Nanobody variants against a Bacteroidota/Chlorobiota secretion system C-terminal sorting domain-containing protein

Target sequence: MTAEIAMEEAYRLRAYPNPVQQRATVELAVKERQEGQGRLYDVLGRRVATLHSGPLPAQELRRLRLDASATGLVSGTYFLRVTGEDFVATEQMTVVR

Starting nanobody binder, numbered sequentially along the chain: EVQLQASGGGLVQPGGSLRLSCAASGITIKLSVMSWYRQAPGKQREVVATILSKRNTPYQDSVEGRFTISRDMAKNTVYLQMNSLKPEDTAVYFCNAEDFSYSFADYWGQGTQVTVSS

Computed backbone of the complex, before any changes:
């Protein structure tokens, strides 16, 4: 799901709720159109999911869904990592199941 | 072509230190997930340390506080500083890069042997 937004920053990344029990929303936007990737990693840095891979339109707020059961997440700490063409953003997330 | 060149292994006494290096070409390490793995004889390869971002560098429990992963952007090189080495750290150490570029391919360096013995 997306919505047009006005933004001055190069990117936005927010995930909620945190802690997550069943589902979380990952909000993602970029100021300039670019290729991007959003992935989830465990406490050892191992890749456990890919939430987005491909183009990110300029100034559109994208809401990605993270379903803990569908992704097979157990309780614990995870890192959400979003990579654009010249930035890396991370958010720490706690799953409580 | 992506190439990862790991070096810096050797024989060291318990309690000693080593610094491993992984020089990368064909990728930019700033955008990649860079990791060190190790494999002891008869065991599966296991992740030791990972750089997810400047602030998020997870470690395996058995090495936390002793090992430090770091990077030098100018040299496009990742390091593993290994202090207080123990015999159980004896393994071949590999660097790994997860590339940004949509291929989902991991790239592996050749290993460098670390041996910790009296």
């Amino acid at each position: 799901m997306t919505a047009e937004i006005a933004m001055e920053e190069a990117y936005r990344l927010r995930a909620y709720p945190n802690p997550v029990q069943q589902r979380a929303t990952v909000e993602l936007a970029v100021k300039e159109r670019q290729e991007g990737q959003g992935r989830l990693y465990d406490v050892l840095g191992r890749r456990v999911a890919t939430l987005h891979s491909g183009p990110l339109p300029a100034q559109e707020l994208r809401r990605l869904r993270l379903d803990a059961s569908a992704t097979g997440l157990v309780s614990g700490t995870y890192f959400l990592r979003v990579t654009g063409e010249d930035f890396v953003a991370t958010e720490q997330m706690t799953v409580v199941r | 072509e992506v190439q990862l060149q790991a070096s810096g292994g050797g024989l060291v006494q318990p309690g000693g230190s080593l610094r491993l290096s992984c020089a990368a070409s064909g990728i930019t390490i700033k955008l990649s997930v860079m990791s060190w793995y190790r494999q002891a004889p008869g065991k599966q390869r296991e992740v030791v340390a990972t750089i997810l971002s400047k602030r998020n560098t997870p470690y395996q429990d058995s090495v936390e506080g002793r090992f430090t992963i770091s990077r030098d952007m100018a040299k496009n090189t990742v390091y593993l500083q290994m202090n207080s080495l123990k015999p159980e750290d004896t393994a071949v150490y590999f660097c790994n890069a997860e590339d940004f570029s949509y291929s989902f391919a991991d790239y592996w360096g050749q290993g460098t042997q670390v041996t910790v013995s009296s």

All structures and changes in binding here are computed, not measured.

1. Problem: What does Leu31→Phe do in the binder's CDR1? Solution: Predicted affinity falls sharply. Leu31 packs against target Thr83 and Asp86, and its backbone hydrogen-bonds to target Arg81. The variant has no reliable pose, so crowding by the ring is only a guess.

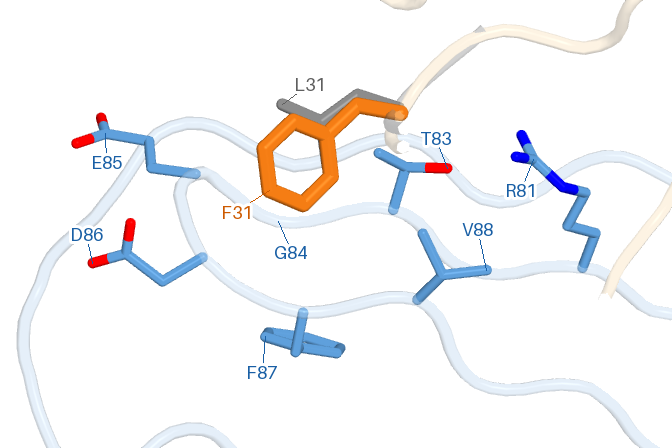
Leu31→Phe near target Arg81, Thr83 and Asp86, with the old side chain gray, the new one orange and target residues blue. In every panel, a dashed line is a polar contact in that particular model; the text goes by what most predictions agree on, which may be fewer bonds.

2. Problem: How does Leu52→Met fare in CDR2? Solution: It is predicted to impair binding severely. Leu52 nestles among target Tyr41, Gly45, Phe79 and Arg81, with a backbone hydrogen bond to that arginine. Methionine is also hydrophobic, but yields no dependable placement, suggesting that leucine's branched shape matters.

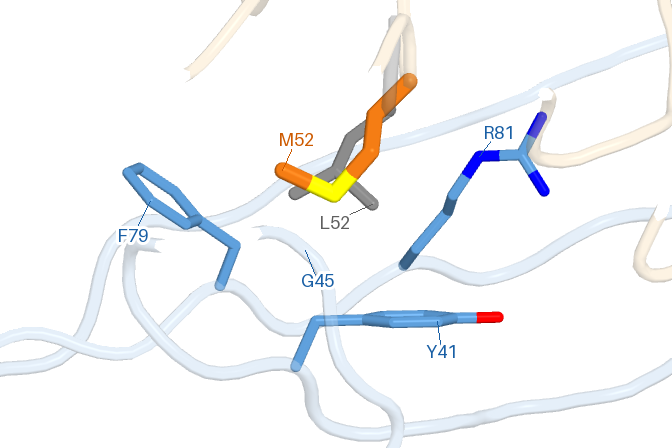
Leu52→Met among target Tyr41, Gly45, Phe79 and Arg81.

3. Problem: What follows from Leu31→Asn/Phe100→Tyr? Solution: The pair is computed to be highly unfavorable. It adds polarity at Leu31 and at CDR3's Phe100, which lies against target Gly36, Gln37, Thr83 and Gly84. The resulting pose is uncertain, and neither edit can be singled out.

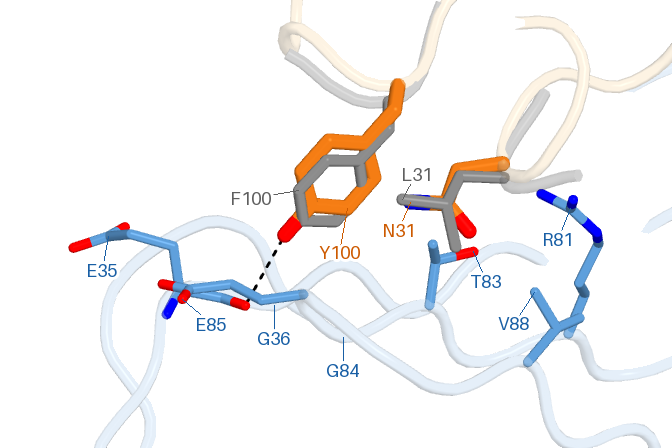
Leu31→Asn/Phe100→Tyr near target Gly36, Arg81, Thr83 and Gly84.

4. Problem: What is the effect of Tyr102→Phe in CDR3? Solution: Predicted affinity holds about level. Tyrosine only grazes target Glu35, whereas phenylalanine packs against it. The hydroxyl seems dispensable, but the starting design remains the running best.

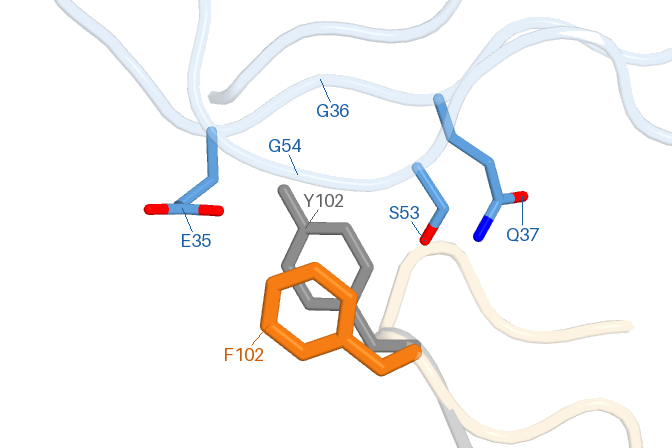
Tyr102→Phe beside target Glu35.

5. Problem: How does CDR3 take Asp106→Phe? Solution: The variant is predicted to bind far more weakly. Asp106 forms a salt bridge with target Arg47, which phenylalanine cannot do. With no trustworthy pose, the lost charge and the added bulk are both possible causes.

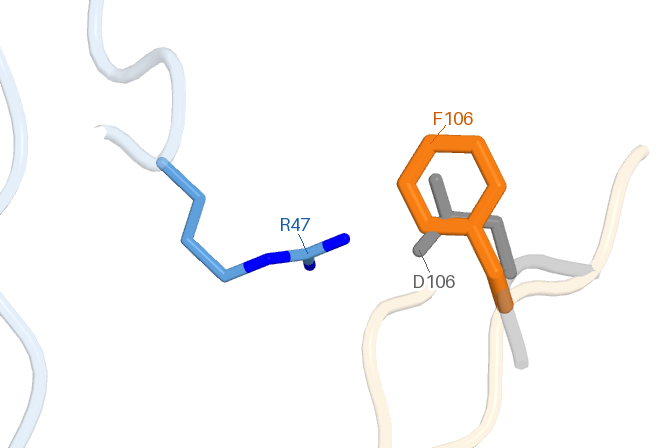
Asp106→Phe near target Arg47, with the variant laid onto the earlier pose.

6. Problem: What happens with Phe104→Ala in CDR3? Solution: Predicted affinity rises. The ring merely brushes target Gln37, Arg39, Arg47, Thr50 and Ser53, and alanine skims only the arginines. The backbones of binder residues 99 to 101 now hydrogen-bond to target Arg39, although Asp106 loses its salt bridge. Removing bulk probably lets the loop settle, and this variant becomes the running best.

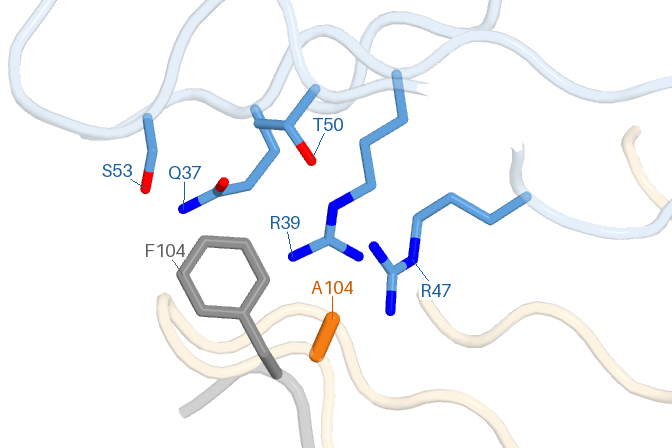
Phe104→Ala near target Gln37, Arg39 and Arg47.

7. Problem: Where does Asp99→Tyr in CDR3 lead? Solution: It is predicted to impair binding. Asp99's backbone bonds to target Arg39, while tyrosine finds no lasting contact. Binder Asp106 regains its salt bridge, but Leu31 loses its bond to target Arg81 and binder Ser53 leaves target Thr90, suggesting that the whole nanobody shifts.

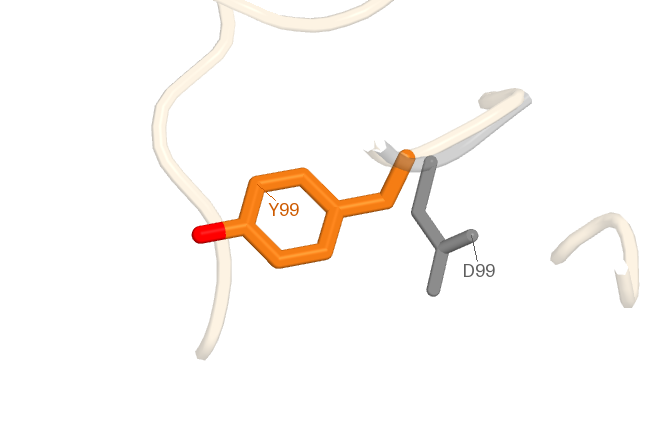
Asp99→Tyr, with no target residue close enough to be drawn.

8. Problem: What does Ser53→Thr do in the binder's CDR2? Solution: Predicted affinity falls. Serine both touches and hydrogen-bonds to target Thr90. Threonine only touches it, and binder Asn56 loses its bond to that residue too. The extra methyl may push the hydroxyl out of line.

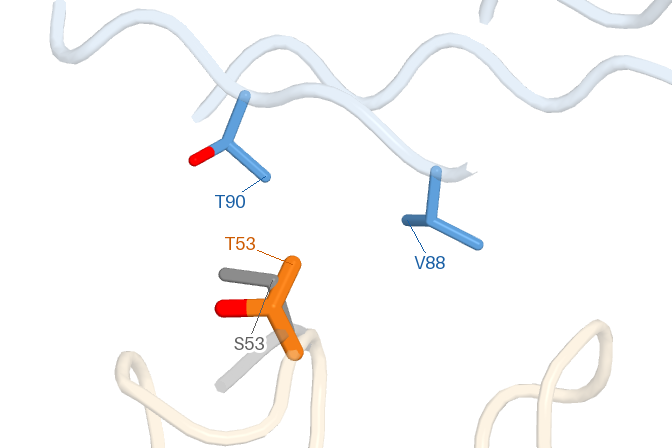
Ser53→Thr beside target Val88 and Thr90.

9. Problem: How does Leu31→Trp compare with the running best? Solution: It is computed to be strongly unfavorable. Leu31, now resting on target Glu85, holds its backbone bond to target Arg81. Tryptophan instead lies against target Asp86, Phe87 and Val88 without that bond, so its bulk probably displaces CDR1.

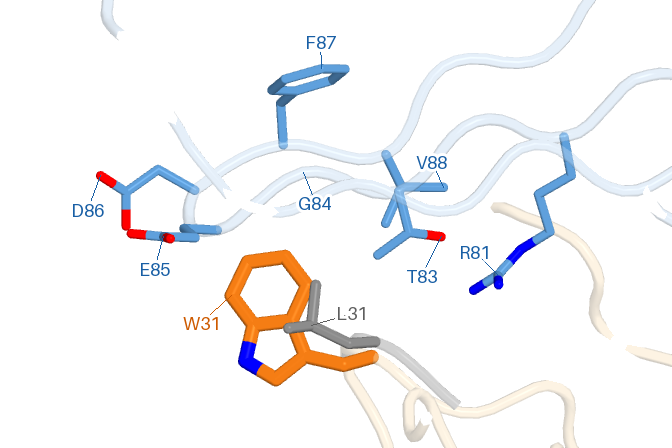
Leu31→Trp near target Arg81, Glu85, Asp86, Phe87 and Val88.

10. Problem: What comes of Leu31→Ile/Thr50→Leu? Solution: Predicted affinity drops steeply. In CDR2, binder Thr50 hydrogen-bonds to the backbone of target Leu44 and packs on target Gly45. Leucine has no hydroxyl for that bond, while isoleucine at 31 branches closer to the backbone that engages target Arg81. No convincing pose emerges, and either edit could be responsible.

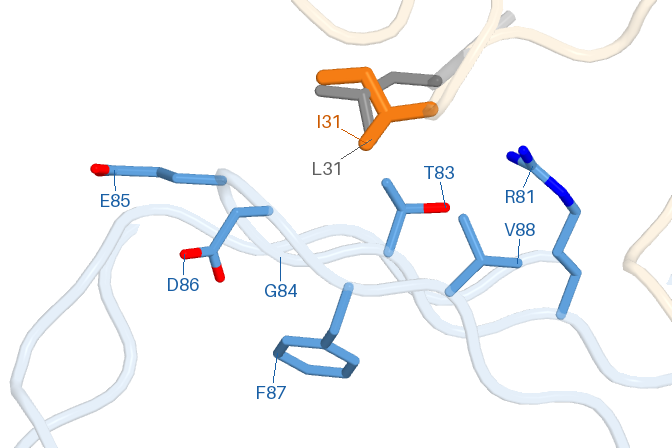
Leu31→Ile near target Arg81 and Glu85.

11. Problem: What does Ala104→Asp change? Solution: Predicted binding stays much the same. Where alanine hardly touches the target, aspartate forms a salt bridge with its Arg39 and a backbone bond to its Arg47, and binder Asp106 recovers its bridge. However, binder Ser53 leaves target Thr90 and Phe100 loses its bond to target Arg39. Gains and losses seem to cancel, and the running best keeps alanine.

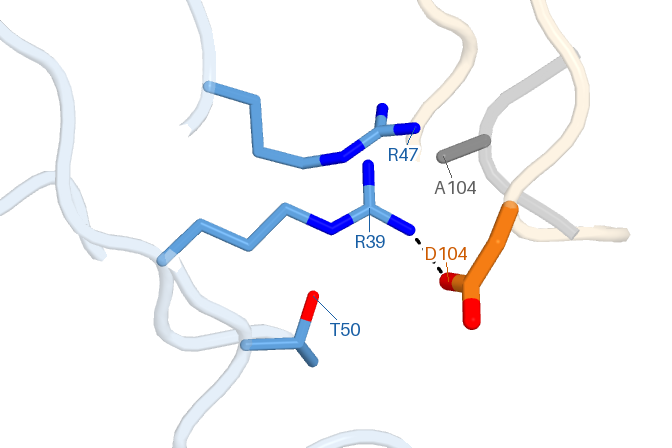
Ala104→Asp beside target Arg39 and Arg47.

12. Problem: How does the binder respond to Thr50→Asn? Solution: The variant is predicted to bind much more weakly. Asparagine keeps both the bond to target Leu44's backbone and the contact with target Gly45, but binder Leu52 comes off Gly45 and Pro58 off Leu44. Threonine's shape may help seat CDR2, though these small changes hardly explain so large a fall.

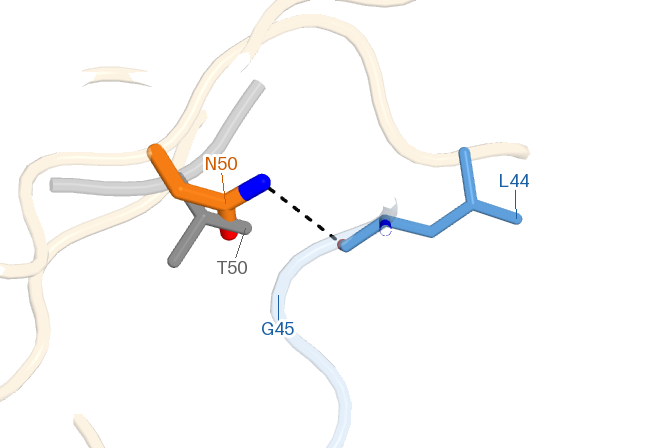
Thr50→Asn beside target Leu44 and Gly45.

13. Problem: What is the result of Asn56→Thr/Phe100→Asp? Solution: Together they are predicted to improve binding. In CDR2, Thr56 keeps asparagine's contact with target Phe79 and hydrogen bond to target Thr90, and adds packing on Thr90. Asp100 gives up the ring's broad packing, and its backbone bond moves from target Arg39 to Gln37. Snugger packing or an acid near the target's arginines might help, but neither edit is tested alone. Both enter the running best.

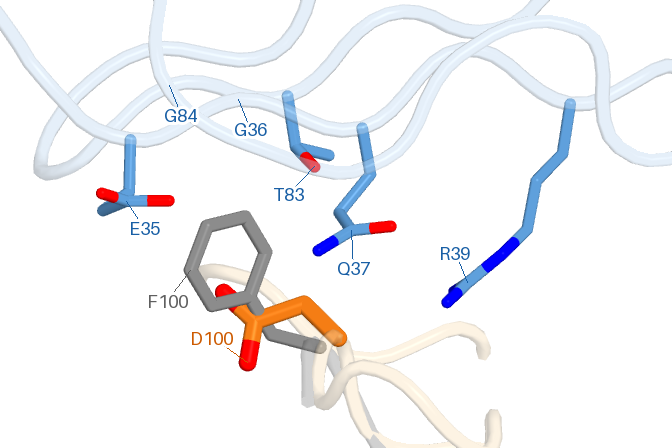
Phe100→Asp near target Gly36, Gln37, Arg39 and Thr83.

14. Problem: How does Leu52→Phe/Asp99→Gly turn out? Solution: Predicted affinity falls a long way. Gly99 retains the backbone bond to target Arg39, and Phe52 touches the same residues as leucine. Yet binder residues 31 and 52 lose their backbone bonds to target Arg81, and Ser53 and Thr56 lose their bonds to target Thr90. The ring may wedge the surfaces apart, though glycine's flexibility could contribute.

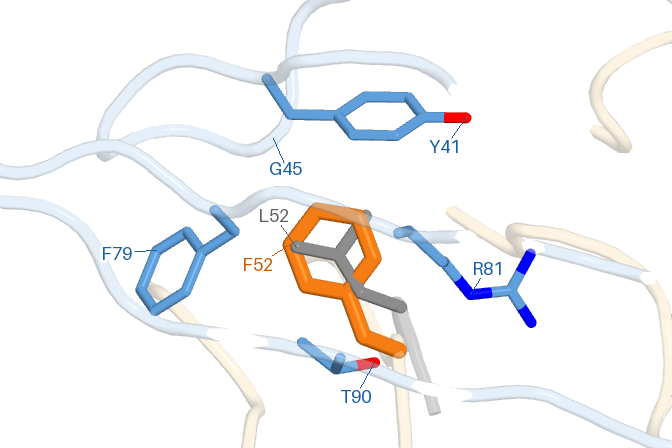
Leu52→Phe among target Tyr41, Phe79, Arg81 and Thr90.

15. Problem: What about Leu52→Tyr on its own? Solution: It is computed to be very unfavorable. Leucine's packing and bond to target Arg81 give way to an uncertain pose. Taken with methionine and phenylalanine, this suggests a site that suits a compact, branched side chain.

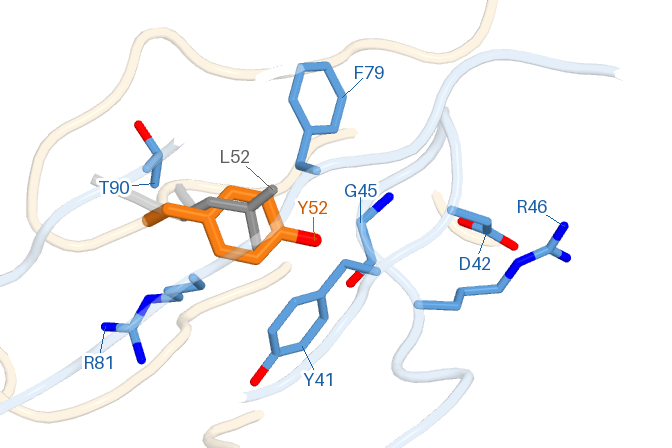
Leu52→Tyr near target Tyr41, Phe79 and Arg81, with the variant laid onto the earlier pose.

16. Problem: What does Ser101→Leu do in CDR3? Solution: Predicted affinity is essentially unchanged. Serine's backbone bonds to target Arg39, whereas leucine packs on target Glu35, Gly36, Thr83, Gly84 and Glu85. Binder Asp99 also loses its bond to that arginine, so the packing apparently just offsets lost hydrogen bonding. The running best keeps serine.

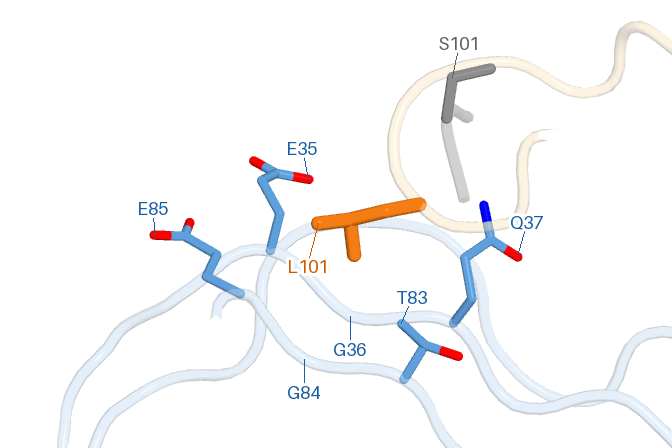
Ser101→Leu near target Glu35, Gly36, Thr83 and Glu85, with the old binder laid onto the new pose.

17. Problem: What follows from Tyr59→Lys/Tyr102→Gln? Solution: The pair is predicted to impair binding greatly. CDR2's Tyr59 only grazes target Leu44, and Tyr102 now rests on target Ser53. Both rings are removed and no reliable pose remains. Such modest contacts do not explain the loss or show which edit causes it.

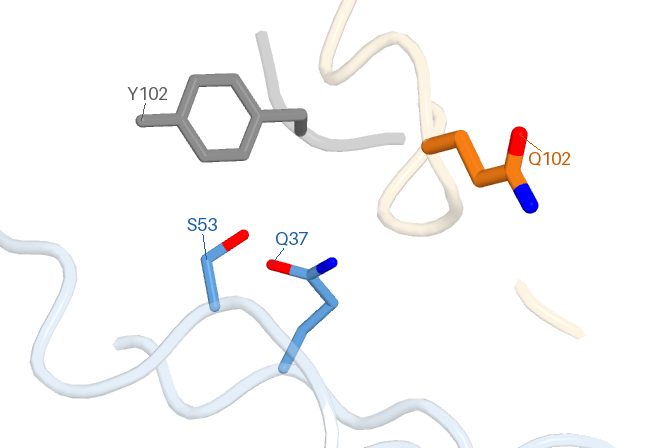
Tyr102→Gln near target Gln37 and Ser53, with the variant laid onto the earlier pose.

18. Problem: How does Pro58→Leu fare in CDR2? Solution: The variant is predicted to bind more tightly. Proline packs on target Leu44 and Phe79, and leucine reaches target Val43 as well. Fuller coverage of this hydrophobic patch probably outweighs the packing that binder Leu52 loses on target Gly45 and Thr56 on target Thr90. The edit joins the running best.

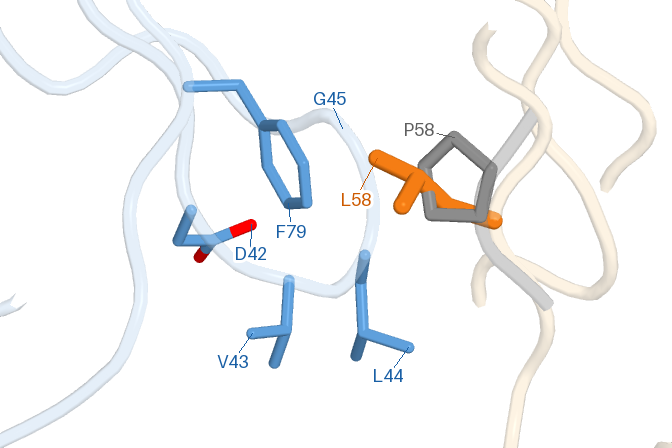
Pro58→Leu against target Val43, Leu44 and Phe79.

The best design overall carries Asn56→Thr/Pro58→Leu/Phe100→Asp/Phe104→Ala. It has a confidently modelled interface and is predicted to bind far more tightly than the start.

Final sequence: EVQLQASGGGLVQPGGSLRLSCAASGITIKLSVMSWYRQAPGKQREVVATILSKRTTLYQDSVEGRFTISRDMAKNTVYLQMNSLKPEDTAVYFCNAEDDSYSAADYWGQGTQVTVSS

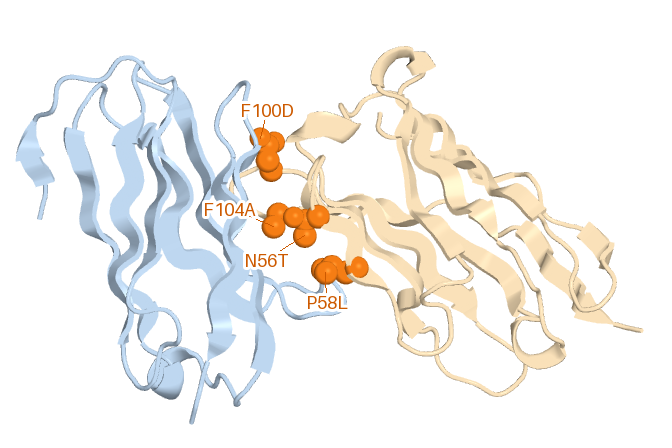
The final complex, with the target pale blue, the binder pale orange and side chains that differ from the start as orange spheres.

Against this target, the predictions favor well-fitted aliphatic side chains on the hydrophobic surface: binder Leu52 on target Tyr41 and Phe79, and Leu58 on target Val43, Leu44 and Phe79, supported by the unedited binder Val33 and Val47. They favor small hydroxyl residues alongside, with binder Thr50 bonding to target Leu44's backbone and binder Ser53 and Thr56 to target Thr90.

The target's arginines hold much of the rest. Its Arg81 bonds to the backbones of binder residues 31, 32 and 52, and its Arg39 to those of 99 and 101, while binder Glu98, also unedited, forms salt bridges with target Arg39 and Arg47. A small residue at binder position 104 appears to leave CDR3 room to settle.

The predictions disfavor aromatic rings at binder positions 31, 52, 99, 104 and 106, and even mild swaps at 50, 52 and 53. Added contacts, as at 101 and 104, bring no predicted gain when existing hydrogen bonds are given up in exchange.